# Designing a minibinder against a *Pseudomonas* thioredoxin-like protein

## The target and its site

The target is a thioredoxin domain-containing protein from *Pseudomonas*; the sequence used here may be one domain of it. Thioredoxin folds often carry a pair of closely spaced cysteines that takes part in disulfide exchange, and this sequence has such a pair.

Target sequence: MGIAKDVITSIEDYQSMLASNRIVFLLFVMPDCPPCAKAVKLFEPIADTYDSIIKSMVLETAKTPRLPVEINSTPTLVTYVEGKVMEVIKGFGSWETQEQTLTEIFRRYARQRAPGEPA

The binder is a 64-residue minibinder, a small protein built from helices. Every structure and every verdict on binding below was computed, and nothing was measured in a laboratory. Whether any of these designs really binds is unknown.

Starting binder sequence: GYSEEEYDRIIRNHLEFFGIMKPSKKEEEFEEYAREFIEQSPPEDAEIIKRVFAKRYKKFLANQ

Structure prediction before any mutation:
Amino acid sequence: MGIAKDVITSIEDYQSMLASNRIVFLLFVMPDCPPCAKAVKLFEPIADTYDSIIKSMVLETAKTPRLPVEINSTPTLVTYVEGKVMEVIKGFGSWETQEQTLTEIFRRYARQRAPGEPA
Amino acid sequence: GYSEEEYDRIIRNHLEFFGIMKPSKKEEEFEEYAREFIEQSPPEDAEIIKRVFAKRYKKFLANQ
């Protein structure tokens, strides 16, 4: 079992997931990848705290169908709002500050509430 | 941390998977990839990782 716990098996699954969730974060990783292992350890607990607002998945590049987004390194986080790619983030900065960087990304997107949604 | 041998295997596999070490790729793309990898790694491993990337680039140049 690699470090990726989620699977998208088809372009149709991908499209359905984007249509069903206003904000989506896809973290692309590969096995045998020390930067990925740390990134996933930090990402998953933070993602759990935002799971009511942000749909998050950790995906293994080799097991994911070719999507209309190019992944050239891992870890790479792709963020979506209303089905549109907003950012392609290649890594999370220096070893010591990655948790702060990830937390800040989640907070920034969580502030992009749908009209009328409470604070 | 990882040993130099473990990093060599890991970095070789990553460079091959993402096609970083192809004749069509510029040295700048290799350097950027290496910099980002080192940045995201434990600081105590930085010199080991630098040596591995340097060794891999030297081997690539020798095999052109």

The site is a patch made of several separate stretches of the target. One runs from M30 to P35, through D32 and the first cysteine of the pair, C33. Beside it lie T61 and A62, then the loop from I71 to P75. The far side is formed by K90, the loop from G91 to S94, and the start of a helix at W95, E96 and Q98. The patch therefore offers greasy surface, exposed backbone, one acidic residue (D32) and one basic residue (K90).

In the starting model, the binder's first helix covered the M30 side. Its R9 formed a salt bridge with the target's D32, its H14 reached M30, C33 and the backbone of D32, and its F17 and F18 rested on M30 and the surfaces next to it. The second helix, with Y33, F37, E39 and Q40, ran towards P35 and the glycine-containing loop. Two prolines, P42 and P43, sat against W95.

## From D32 across to W95

The first design made one change, S41A, in the loop after the binder's second helix. It was predicted to be harmful, so the starting design remained the current lead. S41 had only grazed the target's P35 and W95. With alanine there, the model gave no trustworthy placement of the residue against the target. The change removes just one small hydroxyl group, and such slight contacts do not explain the result.

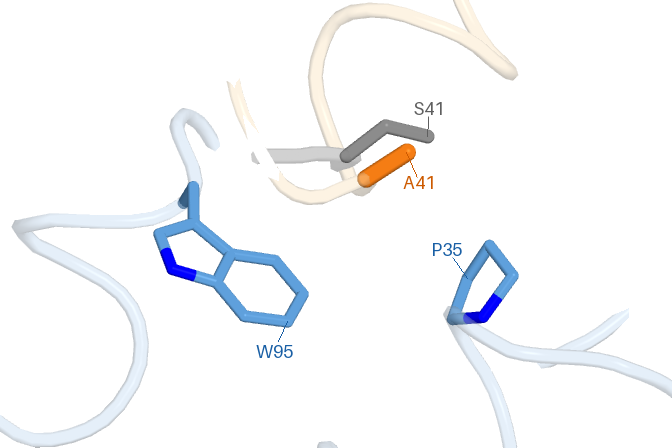
S41A on the binder, with the old side chain in gray, the new one in orange, and the target's P35 and W95 in blue. Here and below, any dashes link polar atoms that lie close in one sampled model; the description keeps to bonds found in a majority of the models.

The next design changed N13V, on the first helix. This too was predicted to be harmful, and the lead did not move. N13 had touched the target's D32 only lightly, and the position of V13 could not be read with confidence. A likely reason is polarity: valine has nothing to offer a charged aspartate, whereas asparagine is at least polar.

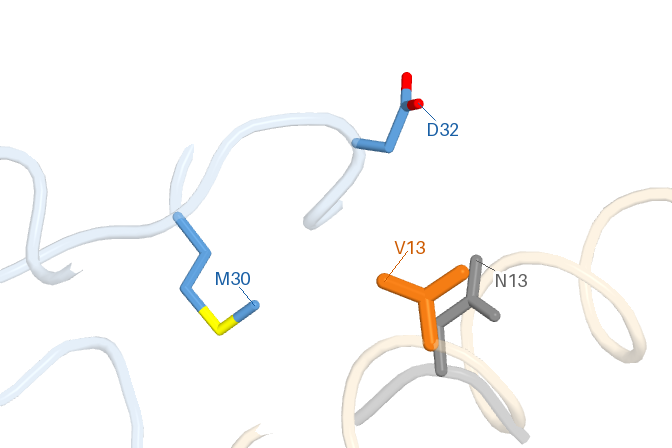
N13V on the binder's first helix, near the target's M30 and D32.

E39A followed, near the end of the second helix. The shorter side chain was predicted to be harmful, and the current lead was kept. E39 had lain against the target's G93 and S94, while its backbone hydrogen-bonded with the backbone of W95. Alanine also has a backbone, so that bond was not ruled out in principle, but the model placed A39 without confidence. The loss may reflect size, since alanine has much less side chain to cover G93 and S94.

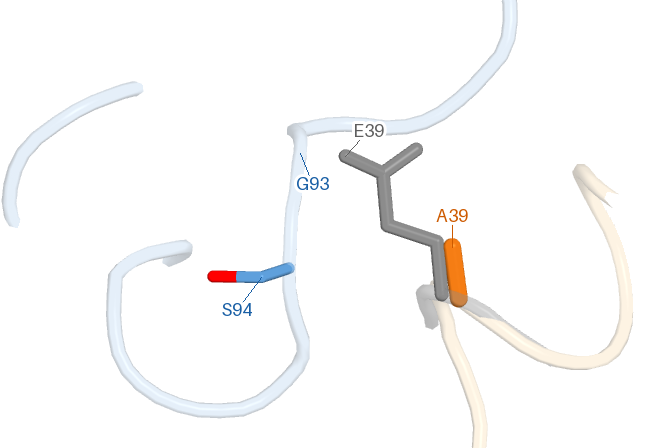
E39A on the binder's second helix, beside the target's G93 and S94.

The next change was P42E, in the loop that faces W95. It was predicted to be very helpful, a large gain over the starting design, and it became the current lead. The contacts give little clue why. P42 had rested against the target's W95, and E42 did the same. The change swapped a rigid, nonpolar residue for a flexible, negatively charged one without altering the listed contact, so the source of the gain stays open.

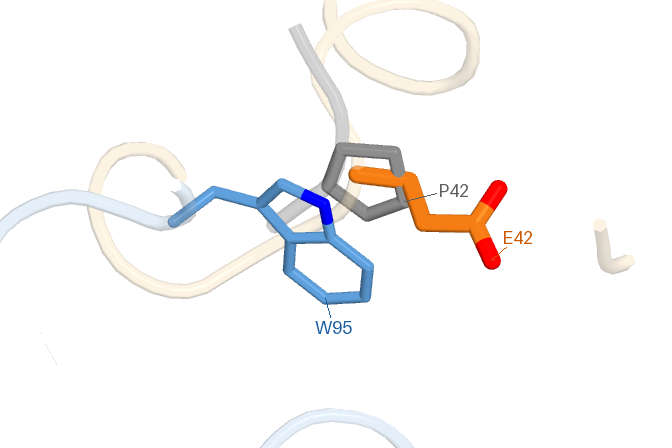
P42E in the binder's loop, facing the target's W95.

## The surface from M30 to T74

Working from the lead with E42, the next design changed F18Q on the first helix. It was predicted to be very harmful and was not carried forward. F18 was one of the binder's broadest contacts, lying across the target's M30, I71, N72, S73 and T74. No dependable position emerged for Q18. Glutamine is polar and lacks an aromatic ring, so it is probably a poor substitute on a surface that phenylalanine had covered with greasy bulk.

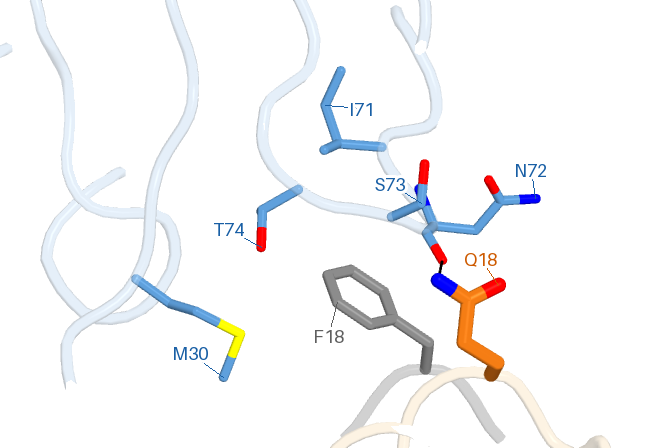
F18Q on the binder's first helix, against the target's M30, I71, N72, S73 and T74.

The same position was then changed to histidine, F18H. This was predicted to be harmful, though by less than the glutamine version, and F18 stayed in the lead. Here the new contacts were readable. The H18 side chain hydrogen-bonded to the backbone of the target's N72 and rested on N72 and S73, but contact with M30, I71 and T74 was gone. Histidine keeps an aromatic ring but is smaller and more polar, and the new hydrogen bond apparently did not make up for the lost coverage.

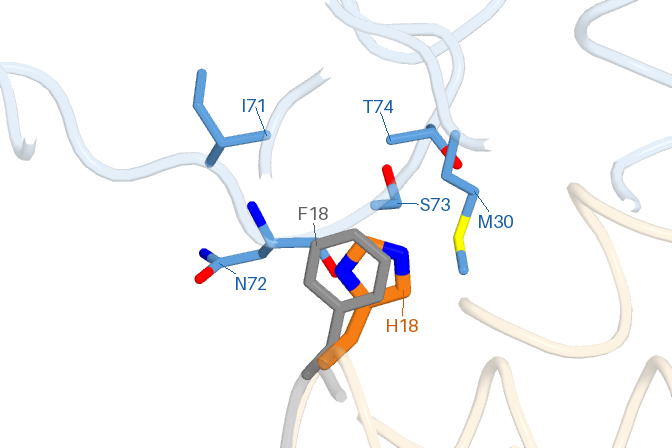
F18H on the binder's first helix, against the target's M30, I71, N72, S73 and T74.

## The W95 edge and the glycine loop

Next came P43M, at the start of the binder's third helix. It was predicted to be very harmful, and the lead was unchanged. P43 had sat against the target's W95, next to E42, and the model could not settle where M43 belonged. Methionine is greasy enough to meet a tryptophan, so lost greasiness is an unlikely cause. Its flexibility, compared with rigid proline, may be the problem.

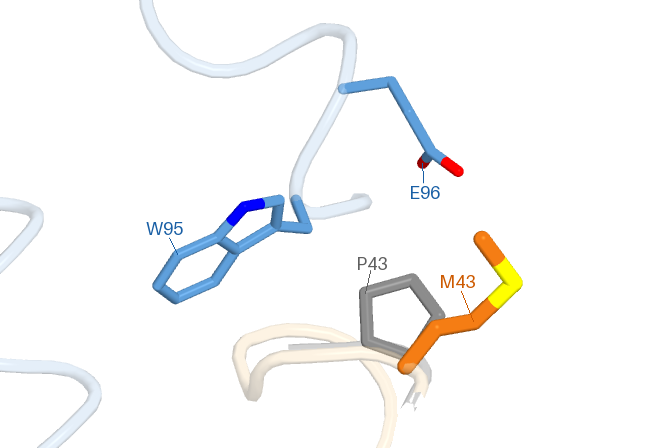
P43M at the start of the binder's third helix, near the target's W95 and E96.

Isoleucine was tried at the same place, as P43I. The prediction was again harmful, if less severely, and P43 was retained. I43 held no lasting contact with the target. The effect also spread to a neighbour: E39 lost its contact with the target's S94 and its backbone hydrogen bond with W95. Like methionine, isoleucine lacks proline's rigid ring, which may help to hold this turn in shape.

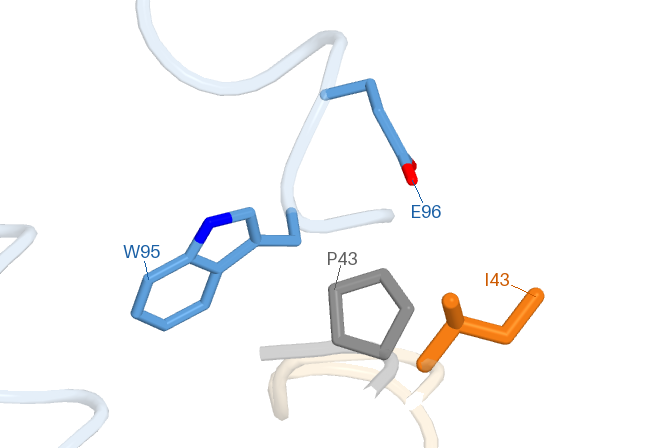
P43I at the start of the binder's third helix, near the target's W95 and E96.

Attention then returned to the position next door with E42F. The aromatic replacement was predicted to be very harmful, so E42 stayed. E42 had rested against the target's W95, and a phenylalanine might have been expected to suit a tryptophan, yet F42 had no reliable position in the model. Perhaps this loop suits a charged side chain better than a bulky, greasy one.

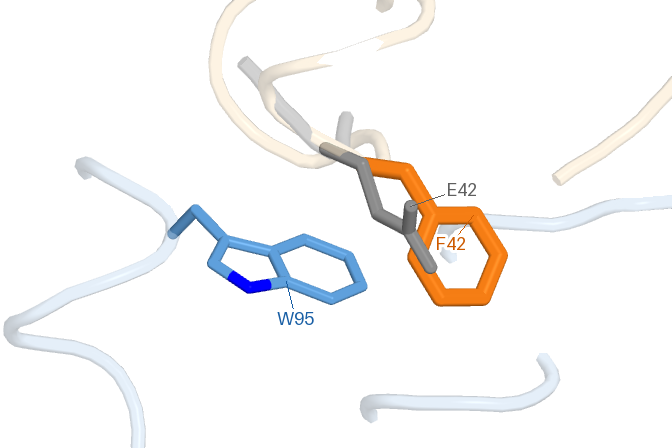
E42F in the binder's loop, facing the target's W95.

The next design changed Q40N, near the end of the second helix. It was predicted to be harmful, and the lead kept Q40, even though the new residue gained contacts. Q40 had rested on the target's P35. The N40 side chain instead hydrogen-bonded to the backbone of F92 and G93 and to Q98, and it lay against G91. Those gains came with losses: contact with P35 went, and E39 again lost S94 and its backbone bond with W95. Asparagine is shorter than glutamine, which may be why it could not keep its hold on P35.

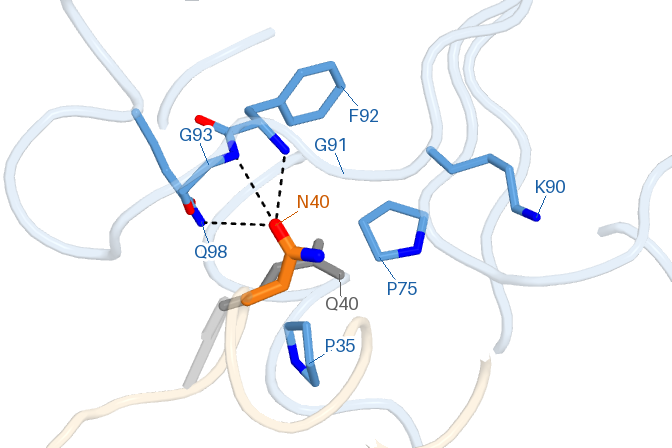
Q40N on the binder's second helix, among the target's P35, P75, K90, G91, F92, G93 and Q98.

## The first helix and the binder's front end

On the first helix, F17Y came next. The change was predicted to be helpful and joined P42E in the current lead. F17 had rested on the target's M30, T61 and A62. Y17 kept M30 and T61, gave up A62, and added a hydrogen bond to T61. Tyrosine is in effect phenylalanine with a hydroxyl group, so the likely benefit is a polar link to the threonine with the aromatic ring retained.

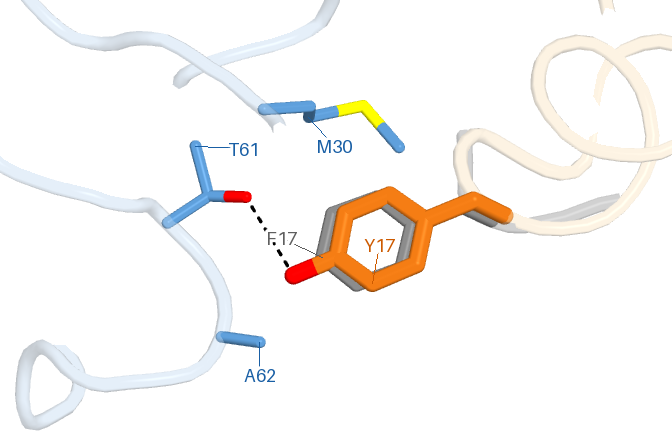
F17Y on the binder's first helix, near the target's M30, T61 and A62.

H14V was made a few residues earlier on the same helix. It was predicted to be very harmful, and H14 stayed. H14 had lain against the target's M30 and C33 while its side chain hydrogen-bonded to the backbone of D32. V14 could not be placed with any confidence. A valine side chain cannot form hydrogen bonds, so the loss of that link to D32 is the simplest explanation.

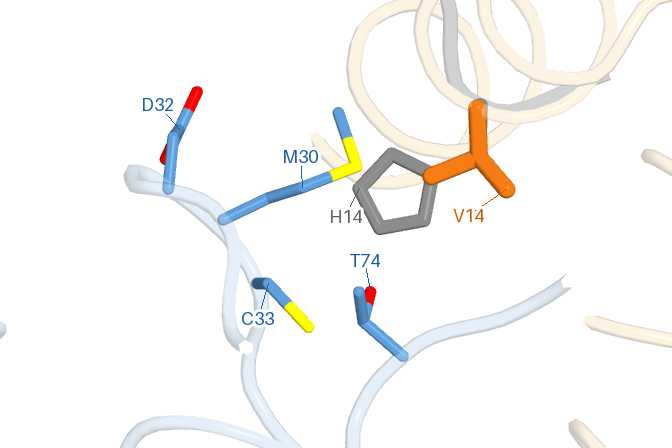
H14V on the binder's first helix, near the target's M30, D32, C33 and T74.

The following design changed the binder's very first residue, G1S. It was predicted to be helpful and was carried forward. Neither G1 nor S1 kept any steady contact with the target, so the interface does not explain the gain.

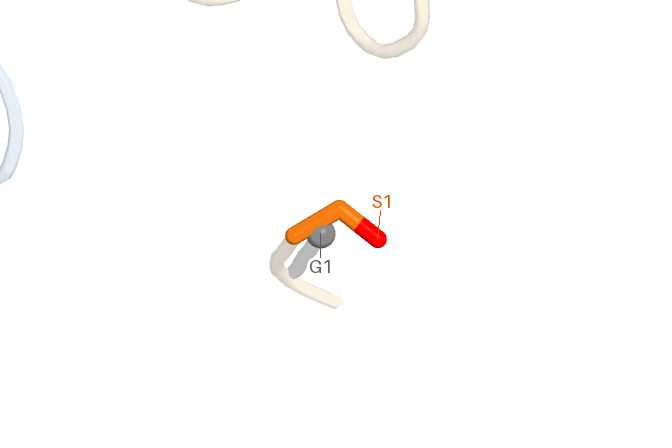
G1S at the start of the binder, where no target residue is close enough to be drawn.

## Both helices, from P34 to K90

The next design combined three changes, I10M on the first helix with E27V and F37Y on the second. Together they were predicted to be helpful, and all three entered the current lead. M10 rested on the target's D32 and P34, just as I10 had. Y37 stayed on P35, as F37 had, and position 27 touched nothing on the target before or after. The one new contact was elsewhere: the H14 side chain gained a hydrogen bond to the backbone of P31. That may have contributed, but the three changes were never separated, so none can be credited on its own.

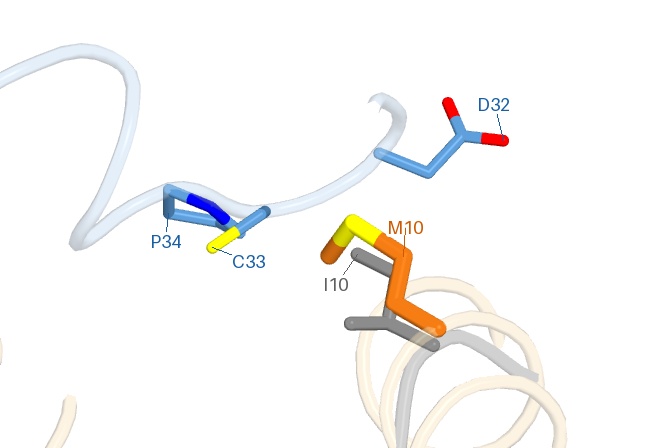
I10M, one of three changes made together, near the target's D32, C33 and P34.

Another three-part design followed, with Y37M, Q40K and E42D. The set was predicted to be very harmful and was dropped whole. In the lead, Y37 rested on the target's P35. Q40 did too, and its backbone hydrogen-bonded to Q98, while E42 lay against W95. None of the three new side chains had a trustworthy position. The set removed an aromatic ring, added a positive charge and shortened an acidic side chain all at once, so the blame cannot be divided.

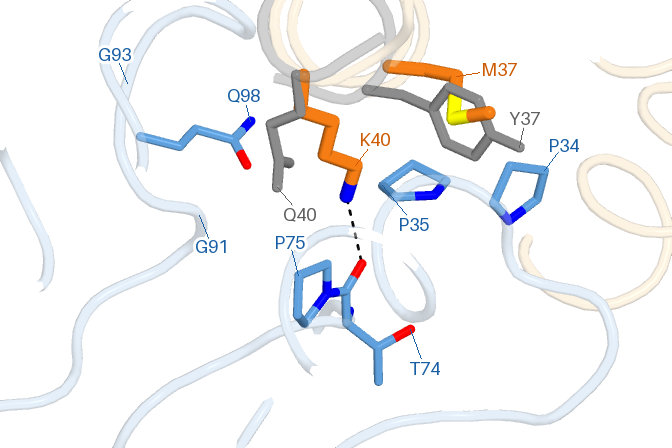
Q40K and Y37M on the binder's second helix, among the target's P34, P35, T74, P75, G91, G93 and Q98.

F18M then brought the first helix back into play. It was predicted to be very harmful, and F18 was kept. M18 still rested on the target's M30, N72, S73 and T74 but lost I71. Farther away, the binder's E36 lost its salt bridge with K90. Methionine is greasy but not aromatic, which suggests that greasiness alone does not satisfy this surface.

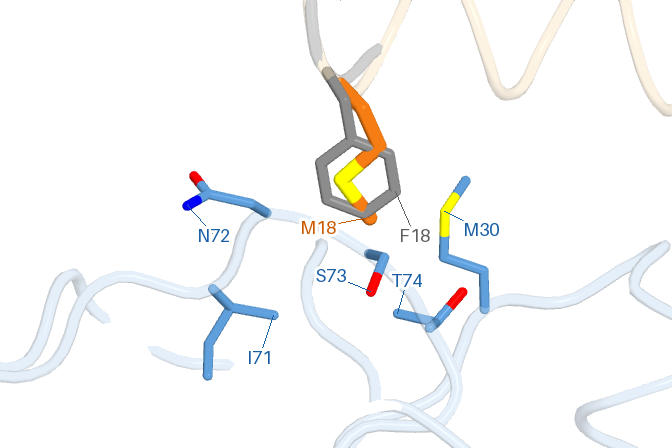
F18M on the binder's first helix, against the target's M30, I71, N72, S73 and T74.

The overall best was therefore the design that brought in I10M, E27V and F37Y, on top of P42E, F17Y and G1S. It was predicted to be far better than the starting design, with a confidently modelled interface.

Best binder sequence: SYSEEEYDRMIRNHLEYFGIMKPSKKVEEFEEYAREYIEQSEPEDAEIIKRVFAKRYKKFLANQ

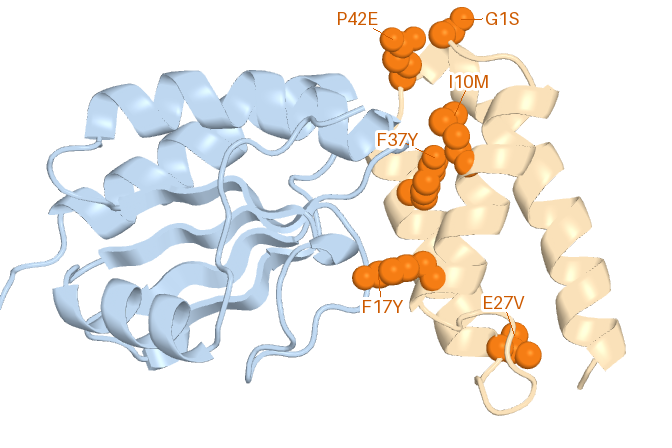
The whole final complex, with the target in pale blue, the binder in pale orange, and the side chains that differ from the start shown as orange spheres.

## What this target wants from a binder

The predictions favor a first helix that meets the M30 side with aromatic and polar groups together. Position 18 has the clearest preference: phenylalanine was favored over glutamine, histidine and methionine, so the side chain there should be both greasy and aromatic. Position 17 favors tyrosine, which keeps the ring and adds a bond to T61. Position 14 favors histidine, which can hydrogen-bond to the target's backbone, over valine. At position 13, asparagine was favored over valine. R9 pairs with D32 in the model, a sensible match of charges, though it was never varied.

On the second helix, E39 is worth keeping over alanine, and Q40 over the shorter asparagine. Tyrosine at 37 and methionine at 10 belong to the best design, but they arrived together with E27V, so their separate worth is unknown. E32 and E36 both form salt bridges with K90 in the final model. Neither was tested directly, but acidic residues are a reasonable choice there.

Near W95, the predictions favor glutamate at 42 and proline at 43. The tempting move is to add greasy bulk beside the tryptophan, yet phenylalanine at 42 and methionine or isoleucine at 43 were all predicted to be harmful. Aspartate at 42 was tried only alongside other changes, so it remains an open question. S41 is best left alone, since even its small change to alanine was unfavorable.

Two cautions apply throughout. New contacts do not guarantee a better design, as Q40N showed by gaining hydrogen bonds while losing other contacts. And some gains, such as P42E and G1S, have no explanation in the contacts, so they are better treated as computed observations than as rules.